The target is an AcrR family transcriptional regulator: MPRVGLTRDRVVEEAAAMVAELGLAQLTLAGLAGRLGVKQPSLYKHIASIAELRRGVAILALDDLGGTLLRAAAGRSGADAVVGMSRAYRDWALENPALYEASQLMPTAGDDEHEAATLAVVETVANVLAAYGLDGDDSVDAIRAFRSMLHGFVTFEAMGSFAMSADVNRSFERMVHGFTIALAQWKTPS

The starting minibinder was: GDAELARQMRELKIEFAQVQKEYEAYDEKKSAELRALLAAGGKDDEAEEKLFGAEQEVDALIQELAYLMQTSDDPDEIREALRKVREAMAR

Predicted starting complex, target first:
Amino acid sequence: MPRVGLTRDRVVEEAAAMVAELGLAQLTLAGLAGRLGVKQPSLYKHIASIAELRRGVAILALDDLGGTLLRAAAGRSGADAVVGMSRAYRDWALENPALYEASQLMPTAGDDEHEAATLAVVETVANVLAAYGLDGDDSVDAIRAFRSMLHGFVTFEAMGSFAMSADVNRSFERMVHGFTIALAQWKTPS
Amino acid sequence: GDAELARQMRELKIEFAQVQKEYEAYDEKKSAELRALLAAGGKDDEAEEKLFGAEQEVDALIQELAYLMQTSDDPDEIREALRKVREAMAR
């Protein structure tokens, strides 16, 4: 490594690459040191523990997911933005299964940076849903529904749970379309 | 049969999740000890090497266990890997 020095950003970026290749459970400080070509004590100047390293990867994964959703919604509004963002979410999760797992790690209470990364993704979704005139608890409920339907779908899809012969892509599109219909009537539940 | 294998693999996934929590606690303790040695100016190279070597052994075993959880259909192989991780963490 012809580097001027090891930085925390470099350590966490390489950890994310390791997770993407091997899975979150295979991430270790010793394995990362070997991957970086450094002695393990050098890592402790930047990362206190495996838990802190996993948290750093989670933040990077959330940033990547959030940016992907933001770009998918750009220049679109209403149902078009919801559909575009939903497709981008699914595509990202399928292309990045280990980082998707990391992005779903729960922040420890008081971890402002991890909480902020999570909130940024939530705000991206909230901004898209705002086109439906949602605010307050209505917006929270819609965000929870959005996350739950997508998380459930991508998790089952990644597990290979969709064994029936029907087209999985069609099922996804119908689920998202149904959600946009529900959003149009969100404030007046029957 | 396949039903018994599936049941055993589900039980091993639960046990693996428990070992992952044990590993995080082990790593937090060992990392804190190593950081304390480094903060003291690194004057005890033998203590650092011994502690570092122990952590490297556990890290290698947890990586192997995680790999087998992804790739193995043999419950006995996975049980052996679990035992190895726990034994190493106990040392």

Every structure and effect reported here comes from computational prediction, with nothing measured.

Were the binder to take on Y23F and R35P, the predicted result would be a large loss of binding. In its first helix, Tyr23 had rested against target Ile50, while Arg35 lay against target Tyr44 and Ala48 and hydrogen-bonded to the Ala48 backbone. This candidate had no reliable pose. Proline disrupts helices, making it a natural suspect, but neither substitution was tested alone.

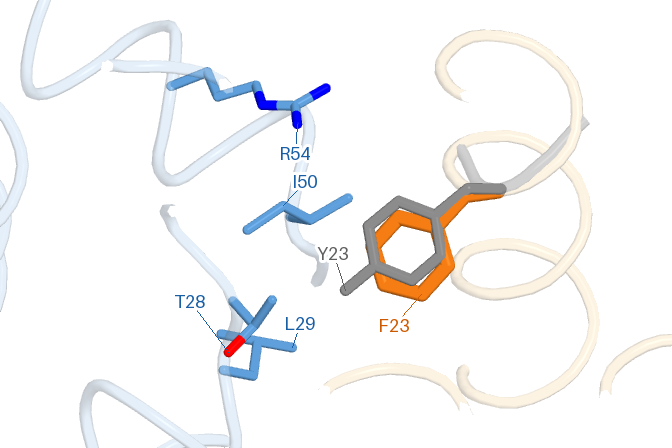
Y23F overlaid on the baseline pose, with the old side chain gray, the new one orange, and target Thr28, Leu29, Ile50 and Arg54 blue. The close-ups each come from a single predicted structure, whose polar contacts are dashed; the text follows the consensus of the predictions, so the two can differ.

With L34A and Q56P, predicted binding stayed about where it was, and the baseline was kept. Binder Ala34 still met target Tyr44, while Pro56 gave up only glancing contacts with target Ala30 and Gln40. Gains and losses elsewhere may have cancelled out: the hydrogen bond to target Tyr44 from binder Ser31, for example, gave way to one from Asp27.

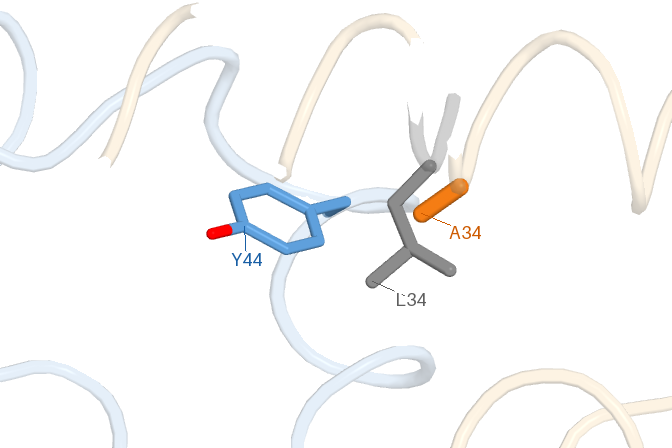
L34A beside target Tyr44.

For D59L with Y67H, the prediction read: probably a far worse binder. In the binder's second helix, Asp59 had sat against target Thr28 and Ala30 and hydrogen-bonded to the Ala30 backbone, whereas Tyr67 only grazed target Gln26. No convincing complex emerged. Leucine's side chain cannot accept that hydrogen bond, which may explain part of the loss.

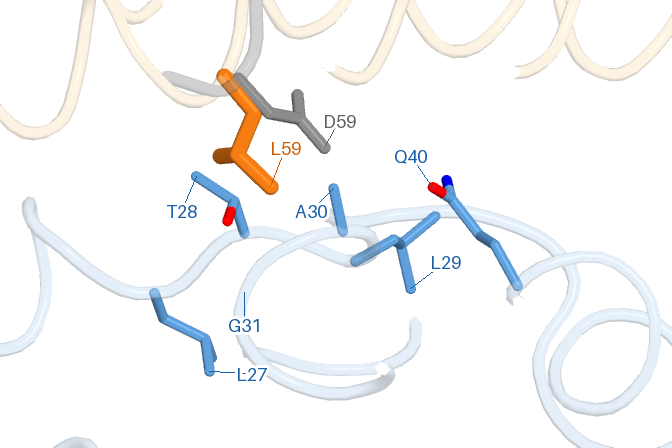
D59L overlaid on the baseline pose near target Thr28, Ala30 and Gln40.

L34A was then evaluated alone. This candidate was predicted to bind more strongly than the baseline and replaced it. Alanine kept leucine's contact with target Tyr44, and binder Ser31 picked up target Ser49. A small, helix-friendly residue may let the first helix settle more comfortably. The comparison also suggests that Q56P had offset this benefit earlier.

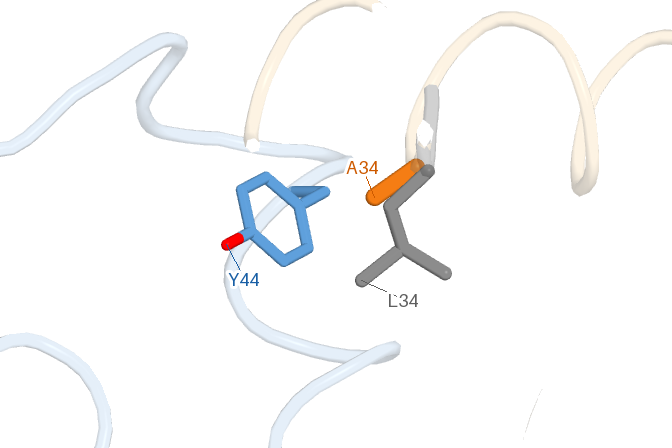
The single substitution L34A next to target Tyr44.

The E24Q and Q70F variant probably bound far worse, going by the prediction. Binder Glu24 had formed a salt bridge with target Arg54, and binder Gln70 had hydrogen-bonded to target Gln26 and the Leu22 backbone. The variant could not be placed with confidence. One substitution removed a charge and the other a hydrogen-bonding amide, so either could have been responsible.

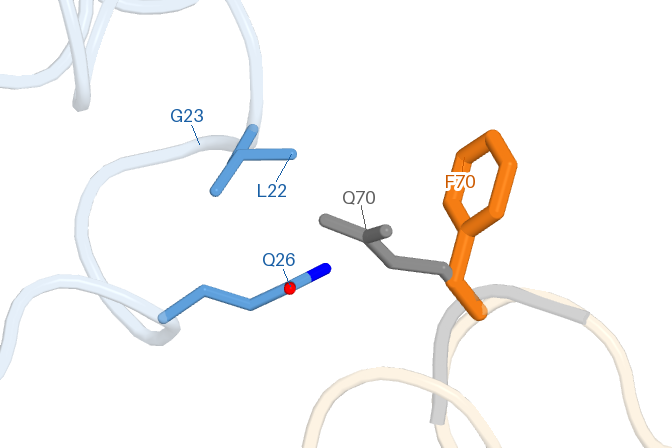
Q70F overlaid on the baseline pose near target Leu22, Gly23 and Gln26.

Giving the binder Q20M and D27N would be expected to weaken binding sharply. Binder Gln20 had hydrogen-bonded to target Arg54, and binder Asp27 had nestled against target Ile50, bonding to its backbone. There was no trustworthy pose afterwards. Neutral asparagine generally accepts a backbone hydrogen bond less strongly than aspartate, a plausible cause that could not be separated from Q20M.

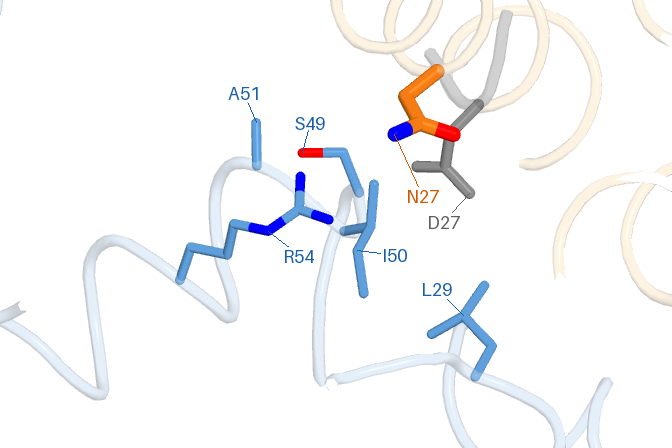
D27N with target Ser49, Ile50, Ala51 and Arg54.

What happened to predicted binding with F52I was that it fell steeply. Binder Phe52, in the second helix, had leaned on target Pro41 and Tyr44, and isoleucine left no dependable pose. Aromatic rings pair well with both proline and tyrosine, and a shorter, branched side chain probably could not cover the same surface.

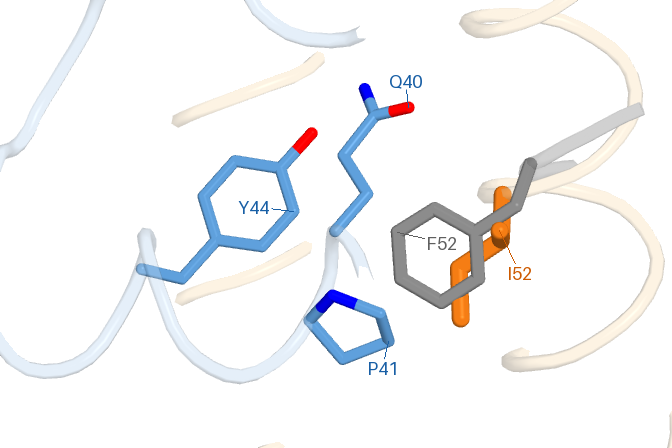
F52I facing target Gln40, Pro41 and Tyr44.

On L51I with Q56E, the computed verdict was probably a neutral change, and neither was kept. Binder position 51 had no lasting target contact with either side chain. Position 56 went from brushing target Ala30 and Gln40 to brushing only Ala30, so little seemed to be at stake.

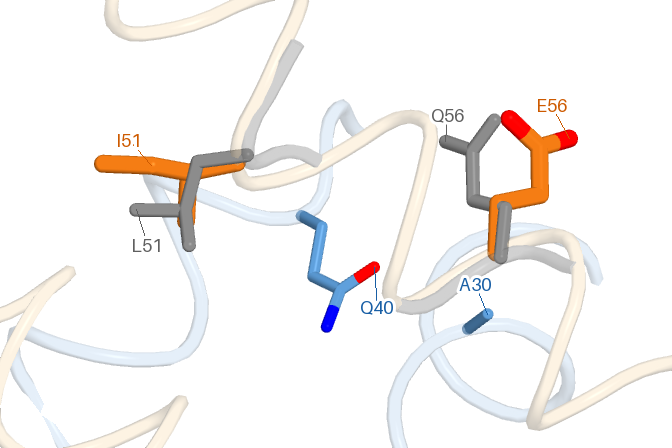
Q56E and L51I, with target Ala30 and Gln40.

Y26W and D45E were evaluated together. This candidate was modelled as binding more strongly than the baseline, and both substitutions were carried forward. Neither binder position, 26 in the first helix or 45 in the second, touched the target consistently before or after, so the contacts do not explain the gain.

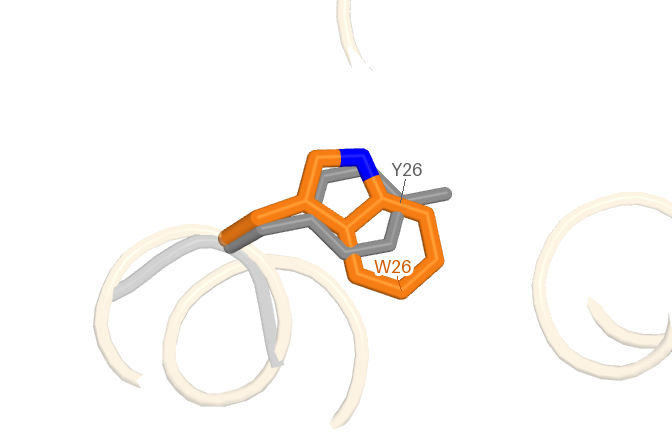
Y26W, with no target residue close enough to draw.

The E24M and E55M variant probably bound better, according to the prediction, and became the baseline. Binder Met24 traded the salt bridge to target Arg54 for packing against Ile50, Ala51 and Arg54 itself. Binder Met55 only skimmed target Gln40 and Tyr44, to which glutamate had hydrogen-bonded. Meanwhile, binder Phe52 gained contact with target Gln40, and binder Gln20 lost its bond to target Arg54. Flexible nonpolar packing may have outweighed the lost polar bonds, though neither methionine can be credited alone.

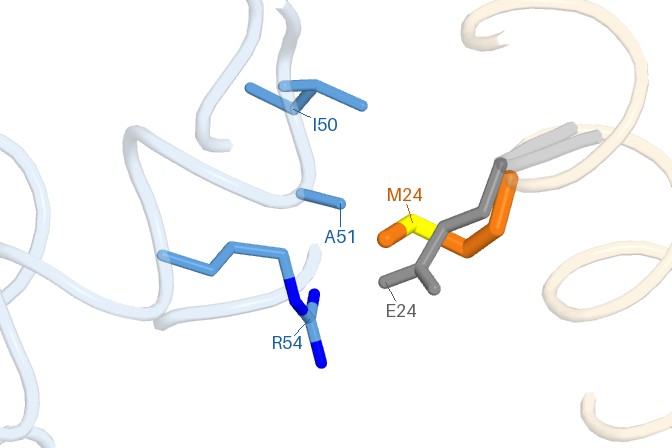
E24M beside target Ile50, Ala51 and Arg54.

Were this baseline to take on Y23M and A66Q, a large loss of binding would be predicted. Binder Tyr23 had lightly touched target Thr28 and Ile50, while methionine held no contact. Binder Ala66 had fitted against target Ala25 and Gln26, but glutamine met only Gln26. Binder Phe16 also left target Ala25, and binder Asp59 lost its backbone bond, suggesting that extra bulk at 66 may have displaced the binder.

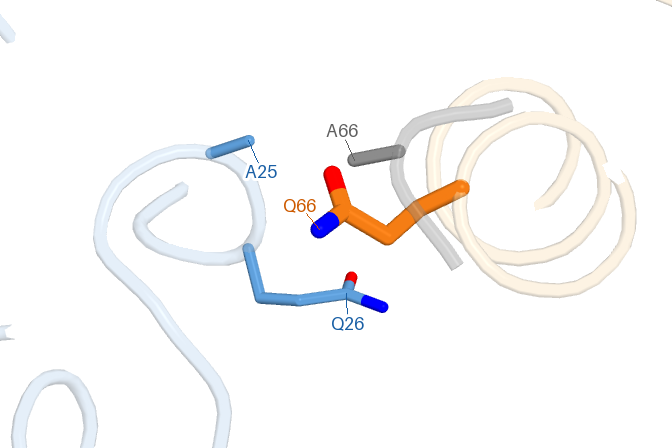
A66Q next to target Ala25 and Gln26.

With Q18E and Q56E, computed binding essentially stayed put, and so did the baseline. Binder position 18 made no persistent target contact either way, and Glu56 again just grazed target Ala30. Added negative charge seemed tolerable at these peripheral sites.

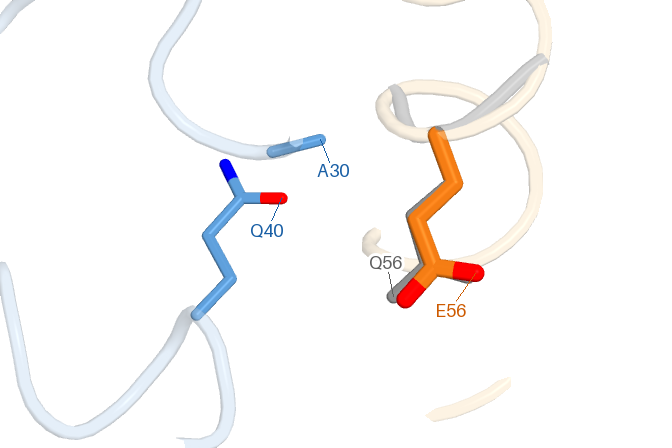
Q56E near target Ala30 and Gln40.

For E28I with S31D, the prediction was probably a much poorer binder. Binder position 28 exchanged a hydrogen bond to target Ser49 for contact with Ala51. Binder Asp31 kept serine's interactions with target Tyr44 and Ser49 and added a bond to the Ile50 backbone. However, binder Asp27 lost its own bond to that backbone, and Asp59 lost its bond to target Ala30. The aspartates at 27 and 31, a helical turn apart, may have competed for one site.

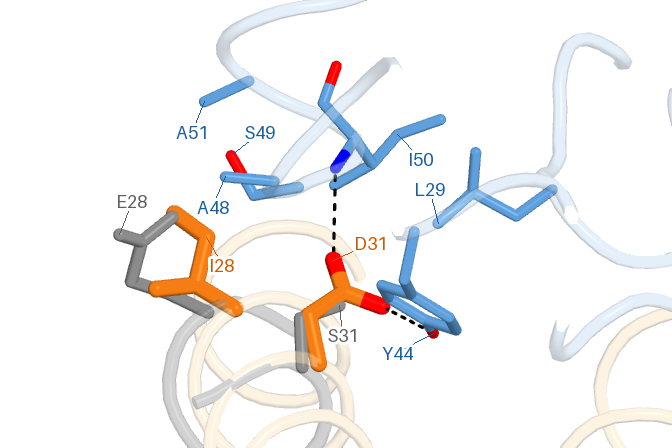
S31D and E28I with target Tyr44, Ser49, Ile50 and Ala51.

F52K was evaluated by itself, and this candidate was expected to bind more weakly than the baseline. Binder Phe52 had covered target Gln40, Pro41 and Tyr44, whereas lysine made no stable contact. Together with F52I, this suggested that the patch prefers a broad, flat ring to either a charged or a branched chain.

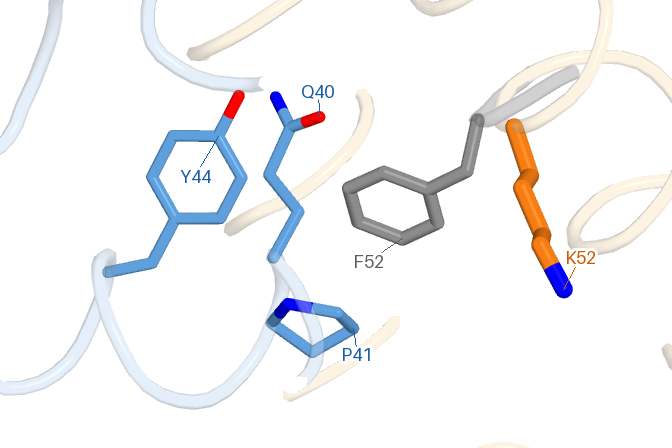
F52K with target Gln40, Pro41 and Tyr44.

The R35W and L38V variant, as modelled, probably bound far worse. Binder Trp35 merely brushed target Tyr44, giving up arginine's packing and its bond to the target Ala48 backbone. Binder Val38 retained target Pro41 but no longer reached Tyr44, and binder Glu28 lost its bond to target Ser49. Thinner coverage around target Tyr44 was a likely cause.

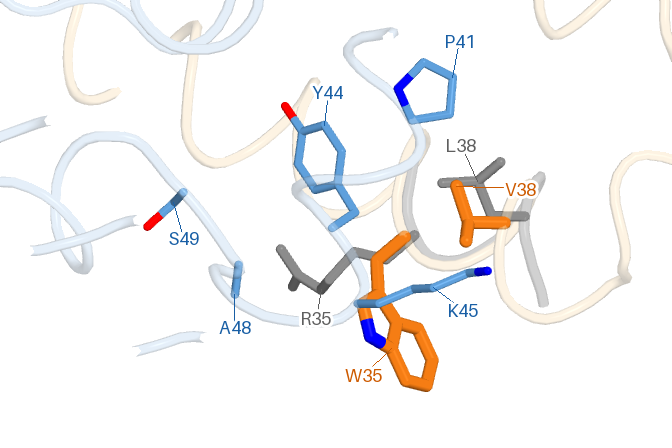
R35W and L38V around target Pro41, Tyr44 and Ala48.

Introducing M24F and L38R would bring a large predicted drop in binding. Binder Phe24 kept methionine's contacts with target Ile50 and Arg54 but missed Ala51. Binder Arg38 stayed against target Tyr44 and bonded to its backbone, yet lost Pro41. The new hydrogen bond apparently did not make up for the lost nonpolar contacts.

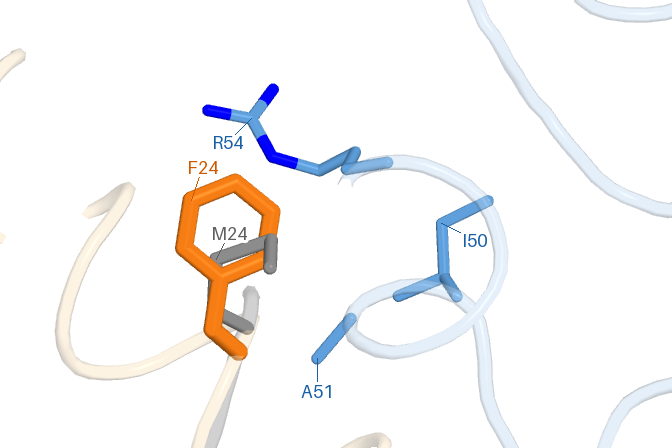
M24F beside target Ile50, Ala51 and Arg54.

What happened with E28S and D59I was that predicted binding went down sharply. Binder Glu28 had bonded to target Ser49, and binder Asp59 to the target Ala30 backbone, but this candidate yielded no credible pose. Serine may be too short for the first bond, and isoleucine cannot make the second. As with D59L, the accompanying substitution left the cause uncertain.

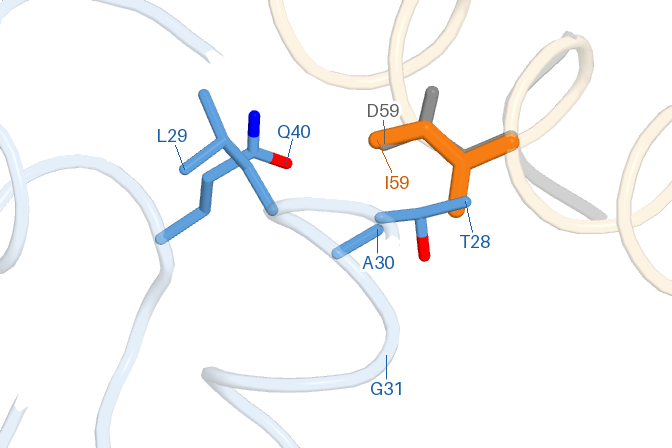
D59I overlaid on the baseline pose near target Thr28, Ala30 and Gln40.

The best design overall carried E24M, Y26W, L34A, D45E and E55M. It had a confidently modelled interface and was predicted to bind far better than the start. Its sequence was: GDAELARQMRELKIEFAQVQKEYMAWDEKKSAEARALLAAGGKDEEAEEKLFGAMQEVDALIQELAYLMQTSDDPDEIREALRKVREAMAR

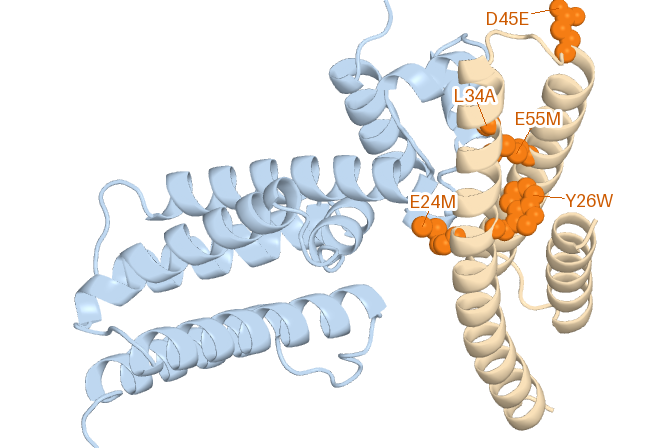
The final complex, with the target pale blue, the binder pale orange and the substituted side chains as orange spheres.

Against this target, the predictions favored two helices combining close packing with hydrogen bonds to the target's backbone. Around target Pro41 and Tyr44, the clearest evidence, from single substitutions, supported an aromatic Phe52 and a small Ala34 on the binder, with Leu38 and Ser31 completing that patch. At target Ile50, Ala51 and Arg54, the favored binder had a flexible Met24, although its gain came jointly with Met55. Binder Trp26 and Glu45 helped as a pair for no visible reason.

The predictions also favored keeping binder Asp27, Arg35, Asp59 and Gln70, which bonded to the backbones of target Ile50, Ala48, Ala30 and Leu22 respectively, along with binder Glu28 at target Ser49 and a small Ala66 against target Ala25 and Gln26. Those preferences rest on paired substitutions and are less certain. On that evidence, avoid replacing these polar anchors, losing the ring at 52, enlarging 66, shortening or charging 38, or putting a second aspartate at 31.